Mutational analysis of a nanobody designed against a Marinilabiliaceae phosphodiesterase

A helical arginine, contacted by two loops of the starting nanobody (VHH), was the most distinctive residue of the site on the target, cAMP-specific phosphodiesterase 4 from Marinilabiliaceae. All structures and binding outcomes described here were computed, and none was measured.

Target sequence: MAQILLCEDDKLIARIIGKILDNQKHQIKIVSNGTEAIEELKKDHYDLVITDMIMPGFSGLDVVRFIRRQLRSRCPILLMSGLSDKEFIRKAKKVGTTDFISKPVNIDILKRKVAHLISYSEEIEI

Starting nanobody sequence: QVQLVESGGGLVQAGGSLRLSCAASGSDDEFLVSGWYRQAPGKQRELVAAIFLSGSILYADSVKGRFTLSRDNAKNTVYLQMNSLKPEDTAVYYCNVDTGREYWGQGTQVTVSS

Structure prediction before any mutation:
């Protein structure tokens, strides 16, 4: 139904999230670092980007800013982070993040946020 | 309000080098992205190099290995060292800074003769 890019360097976490979203009939591309994420974003369109904050090379926030300024895209972005203090959230919003999910990831929260963000993305495209 | 002062452009023979500078003033805002774009006659403006908040740098494939972007945070200045220049590098080079708002320099001409 939706094309989703998942940026997560922990292979176990990536597999769990990928399987959940695949069971919801989404098309999932998984990358393990920010450099791969940027290369994928240059060549394909995505309805949602889910990215970890901490990744080798380009950080999750760098990937967010690349999408907003280099691609000039309004694609919804879900940031996964173990950080949830107000200063971090304010910075992530300034950079262009659409929504956040705390690590460790709660499956039910993930499903709800993904469903909302994909509905948002379809509205933008239509 | 951010002001950008560009320098370092000019005429050079193929294989030569140039160093571009872009000094930003007038804002204490954190730079989310800064770097250089270029536009050759009849072509669209394209990214050359950008340094991101984390310090990671994105290069256009056509300049990788020949160009080096660097940043002096104390001076709010970005530098583009351009080595092994080719005639196809001929363009107007524009400094670009993003603090949440996007700022552009006036552009500096780089001409590489064969």
């Amino acid at each position: 139904m939706a094309q989703i890019l998942l940026c997560e360097d922990d292979k176990l976490i990536a597999r769990i999230i990928g399987k959940i979203l695949d069971n919801q009939k989404h098309q999932i591309k998984i990358v393990s670092n920010g450099t791969e994420a940027i290369e994928e974003l240059k060549k394909d369109h995505y309805d949602l980007v889910i990215t970890d904050m901490i990744m080798p090379g380009f950080s999750g926030l760098d990937v967010v800013r690349f999408i907003r300024r280099q691609l000039r895209s309004r694609c919804p972005i879900l940031l996964m982070s173990g950080l949830s203090d107000k200063e971090f959230i304010r910075k992530a919003k300034k950079v262009g993040t659409t929504d956040f999910i705390s690590k460790p990831v709660n499956i039910d929260i993930l499903k709800r946020k993904v469903a909302h963000l994909i509905s948002y993305s379809e509205e933008i495209e239509i | 309000q951010v002001q950008l002062v560009e320098s370092g452009g000019g005429l050079v023979q193929a294989g030569g080098s140039l160093r571009l500078s872009c000094a930003a003033s007038g804002s204490d805002d954190e730079f989310l992205v800064s770097g250089w774009y270029r536009q050759a006659p009849g072509k669209q403006r394209e990214l050359v190099a950008a340094i991101f908040l984390s310090g990671s740098i994105l290069y256009a494939d056509s300049v990788k290995g020949r160009f080096t972007l660097s940043r002096d945070n104390a001076k709010n200045t970005v530098y583009l060292q351009m080595n092994s220049l080719k005639p196809e590098d001929t363009a107007v080079y524009y400094c670009n800074v993003d603090t949440g708002r996007e700022y552009w320099g006036q552009g500096t001409q780089v001409t590489v003769s064969s």

Residues were numbered sequentially along each chain, not by an antibody scheme. That arginine, target R65, lay against binder L32 and V33 in CDR1 and paired with D98 in CDR3. Target R69, R72 and K91 also formed salt bridges with acidic binder residues. CDR2 covered a chemically different patch, comprising target F58, F66 and the acidic D62. Each candidate was made from, and compared with, the best design up to that point, termed the parent sequence.

(1) The first candidate carried D98Y in CDR3, where the aspartate had formed salt bridges with target R65 and R69 and packed against R69. It ranked far lower than the parent sequence and was discarded. No binding pose could be assigned with confidence, plausibly because a bulky, neutral ring could not replace a carboxylate shared by two arginines.

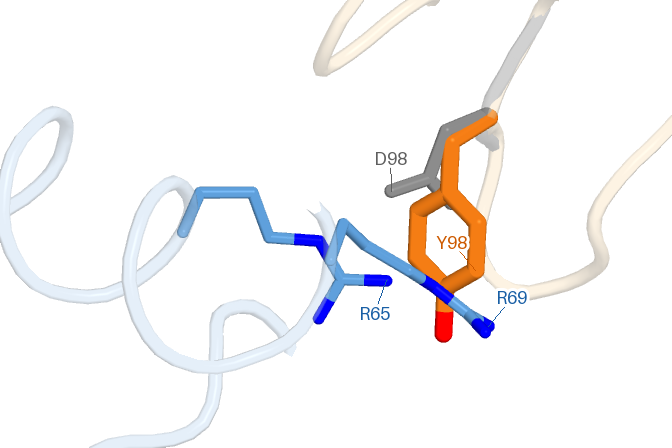
D98Y overlaid on the parent pose beside target R65 and R69, with the old side chain in gray, the new one in orange and target residues in blue. Only one of the repeated predictions is pictured each time, with dashes for its possible hydrogen bonds; the description keeps to bonds found in a majority of the models.

(2) T99W replaced the next CDR3 residue, which had only grazed target K94. The predicted effect was strongly negative, and T99 was retained. The model gave no reliable placement for the nanobody, suggesting that even this lightly engaged position could not accommodate a large indole.

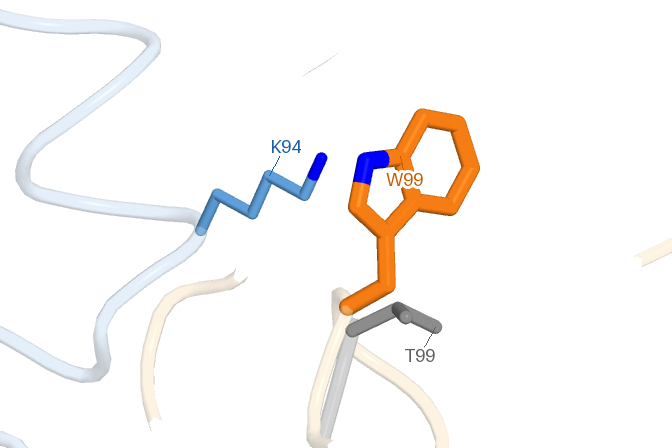
T99W shown with target K94.

(3) E30R reversed the charge of a CDR1 residue that had formed a salt bridge with target K91. This candidate was predicted to bind far worse and was dropped. Its pose was uncertain, but exchanging an ion pair for two neighboring positive charges was a likely cause.

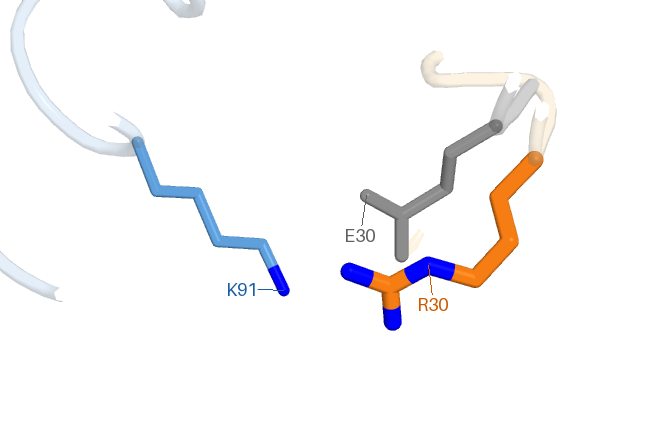
E30R overlaid on the parent pose beside target K91.

(4) D98I put a branched hydrocarbon in place of the CDR3 aspartate that bridged target R65 and R69. It scored far below the parent sequence, which was kept. No dependable complex emerged. Because isoleucine is much smaller than tyrosine, the lost carboxylate seemed a better explanation for both results than bulk alone.

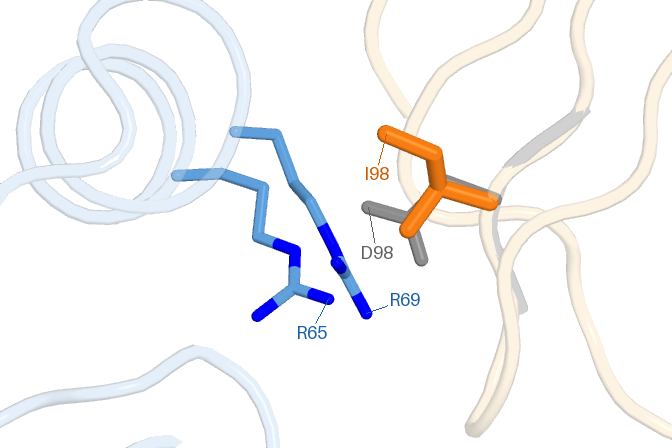
D98I overlaid on the parent pose beside target R65 and R69.

(5) S54N altered a CDR2 serine that had hydrogen-bonded to target D62 through both its backbone and its hydroxyl. The modelled interaction became much weaker, and the serine was kept. The new contacts could not be established. Although asparagine is also polar, its longer side chain probably did not fit the close geometry of the paired bonds.

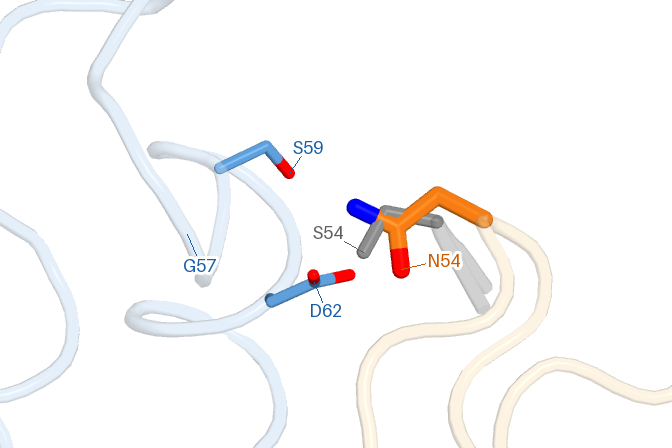
S54N overlaid on the parent pose beside target G57, S59 and D62.

(6) I57V shortened by one carbon a CDR2 side chain in marginal contact with target F58. The candidate ranked higher and became the parent sequence. Valine touched target F58 just as lightly, so the contacts did not explain the gain.

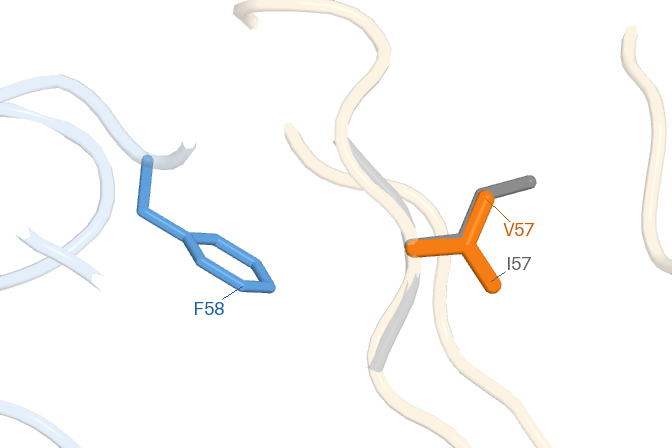
I57V shown with target F58.

(7) S54N was next made in the I57V background, again replacing the serine that held target D62 by backbone and side chain. It ranked far lower than the new parent sequence and was not adopted. Once more the pose was unresolved, supporting the inference that this position depended on a compact hydroxyl-bearing residue.

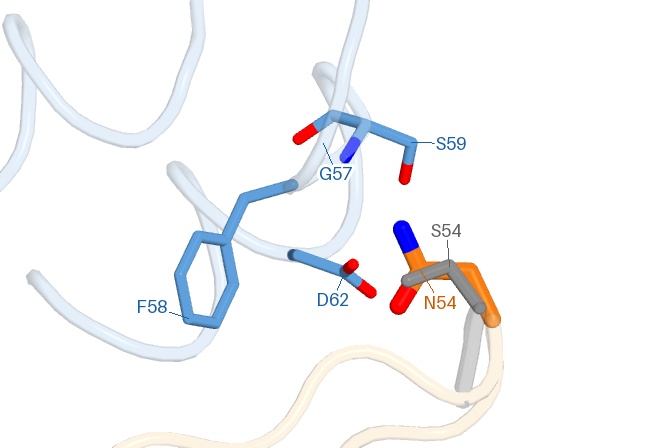
S54N overlaid on the parent pose beside target G57, F58, S59 and D62.

(8) L32F introduced an aromatic ring into CDR1, where leucine had rested against target R65 and V95. The predicted effect was positive, and the mutation was carried forward with I57V. Phenylalanine kept both contacts and also reached target K94. Arginine and lysine have long hydrocarbon stems beneath their charged tips, and the broader ring probably covered more of the nonpolar surface that these formed with the valine.

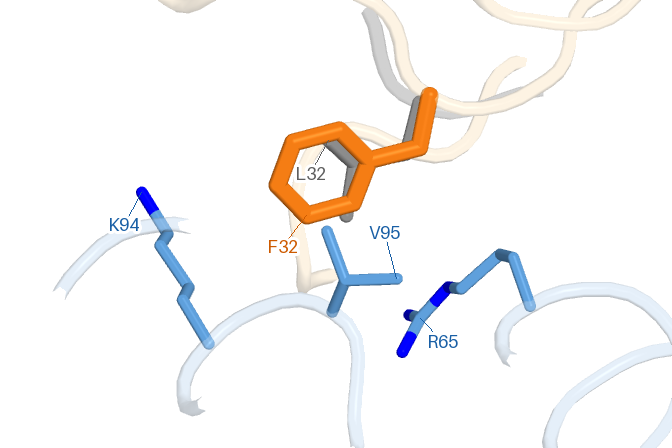
L32F shown with target R65, K94 and V95.

(9) V57T exchanged a methyl group for a hydroxyl at the CDR2 position that skimmed target F58. The candidate scored below the parent sequence, so valine stayed. Threonine made the same minimal contact, leaving no evident cause at the interface. Given the similar shapes of the two residues, the added polarity may have been unfavorable.

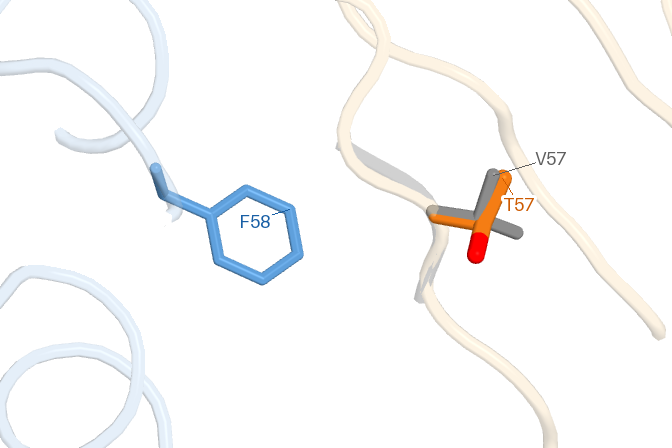
V57T shown with target F58.

(10) D98Q substituted a neutral amide for the CDR3 carboxylate paired with target R65 and R69. Binding was predicted to be far worse, and the mutation was rejected. As with tyrosine and isoleucine, no trustworthy pose was obtained. Hydrogen-bonding capacity alone thus appeared insufficient, pointing to a need for the negative charge, perhaps together with the short reach of aspartate.

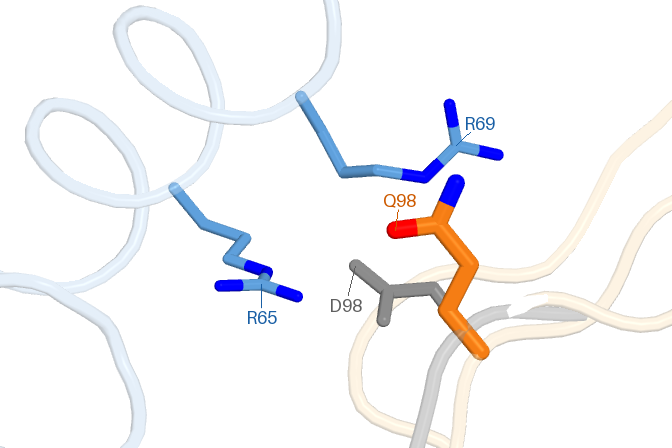
D98Q overlaid on the parent pose beside target R65 and R69.

(11) V57Y placed a large aromatic residue in CDR2, where valine had made only glancing contact with target F58. This candidate ranked lower and was set aside. Despite its size, tyrosine gained no appreciable packing against the target. The contacts again offered no explanation, although the series at this position was consistent with a preference for a small, nonpolar side chain.

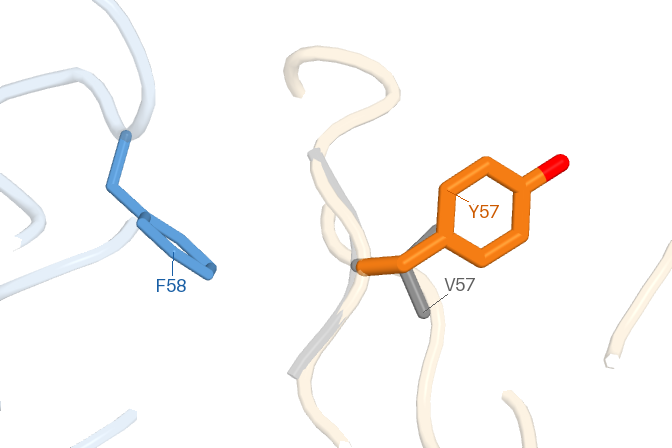
V57Y shown with target F58.

(12) E30Y removed the CDR1 charge that had paired with target K91. The modelled interaction weakened, and glutamate was retained. Tyrosine lay against target K91 and hydrogen-bonded to target E87, but these contacts apparently did not make up for the salt bridge. The penalty was milder than that of E30R in the starting design, as might be expected for removing a charge instead of reversing it.

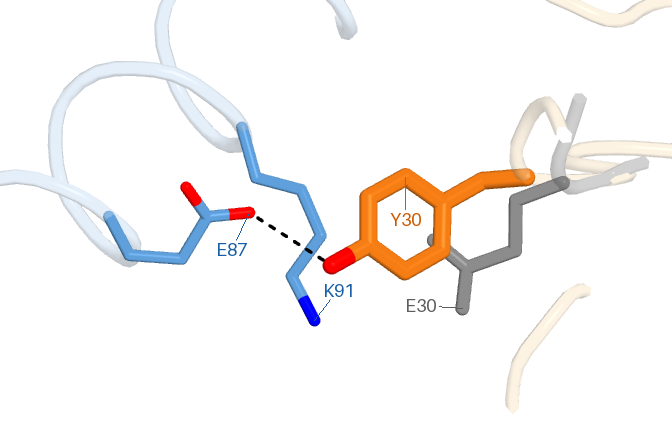
E30Y shown with target E87 and K91.

(13) F52Y added a hydroxyl to the CDR2 ring seated against target F58, D62 and F66. The candidate was predicted to bind better, and F52Y joined L32F and I57V in the parent sequence. Tyrosine preserved those contacts and extended its packing to target R65. A ring with a polar tip probably suited this boundary between aromatic and charged target residues.

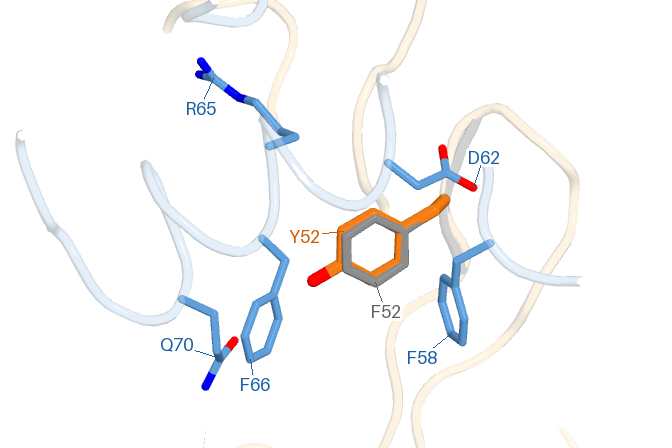
F52Y shown with target F58, D62, R65, F66 and Q70.

(14) L58F enlarged a CDR2 leucine that, in the parent sequence, packed against target F66. The predicted effect was negative, and leucine was kept. The binder's new phenylalanine contacted target I38 and K42 instead. The ring seemed to have traded a well-matched hydrophobic contact for less useful ones nearby.

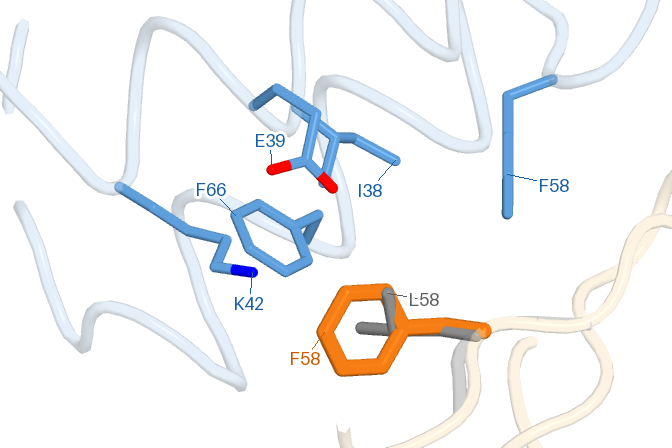
Binder mutation L58F shown with target I38, E39, K42, F58 and F66.

(15) V33Q introduced a longer, polar side chain into CDR1, where valine had leaned on target R65. The candidate scored about level with the parent sequence and was not carried forward. Glutamine gave up that packing and formed a hydrogen bond to target Q70, so the loss and the gain may have roughly cancelled.

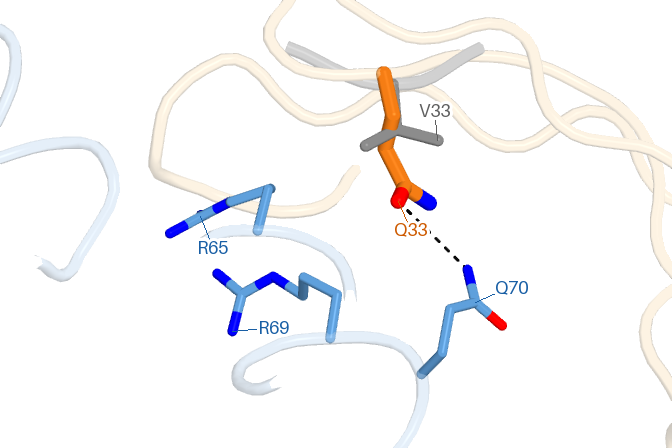
V33Q shown with target R65, R69 and Q70.

(16) Y52L replaced the CDR2 tyrosine that contacted target F58, D62, R65 and F66 with a smaller aliphatic residue. It ranked far lower, and the parent sequence stood. The nanobody could no longer be positioned reliably. Since both phenylalanine and tyrosine had supported a defined complex, a broad aromatic face was probably the important feature here.

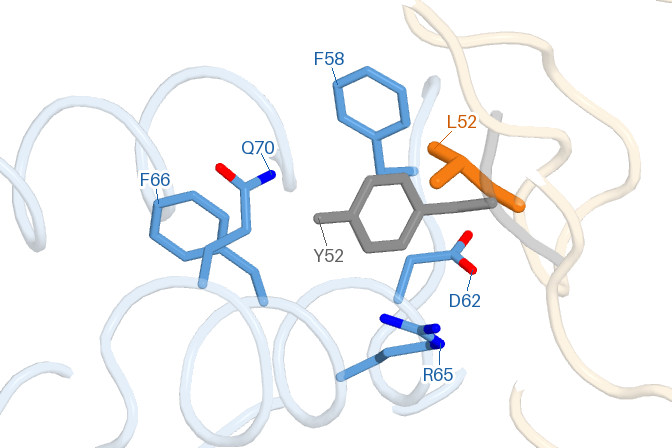
Y52L overlaid on the parent pose beside target F58, D62, R65, F66 and Q70.

The best design overall was L32F/F52Y/I57V. It ranked far higher than the starting nanobody, and its interface was predicted with confidence.

Final nanobody sequence: QVQLVESGGGLVQAGGSLRLSCAASGSDDEFFVSGWYRQAPGKQRELVAAIYLSGSVLYADSVKGRFTLSRDNAKNTVYLQMNSLKPEDTAVYYCNVDTGREYWGQGTQVTVSS

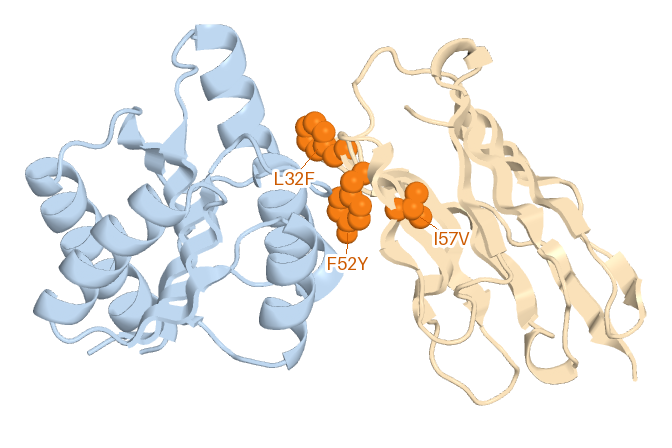
The whole final complex, with the target in pale blue, the binder in pale orange and the side chains changed by L32F/F52Y/I57V as orange spheres.

Taken together, the predictions favored a binder that met the target's basic residues with acids: D98 against target R65 and R69, and E30 against target K91. They also favored a small hydroxyl-bearing residue, S54, against target D62. In the final model, binder E102 formed salt bridges with target R69 and R72, while binder Y37 and S56 hydrogen-bonded to target Q70 and the G57 backbone, respectively, although these binder positions were never varied.

For packing, the predictions favored aromatic rings where they extended existing contacts: phenylalanine at binder position 32, over target R65, K94 and V95, and tyrosine at 52, across target F58, D62, R65 and F66. Leucine was preferred to phenylalanine at binder position 58, valine was the best residue tried at 57, and position 33 accepted valine or glutamine. The changes to avoid, by these predictions, were removing or reversing the charges at binder positions 30 and 98, lengthening S54 to asparagine, losing the ring at 52, and placing a bulky aromatic residue at 57, 58 or 99.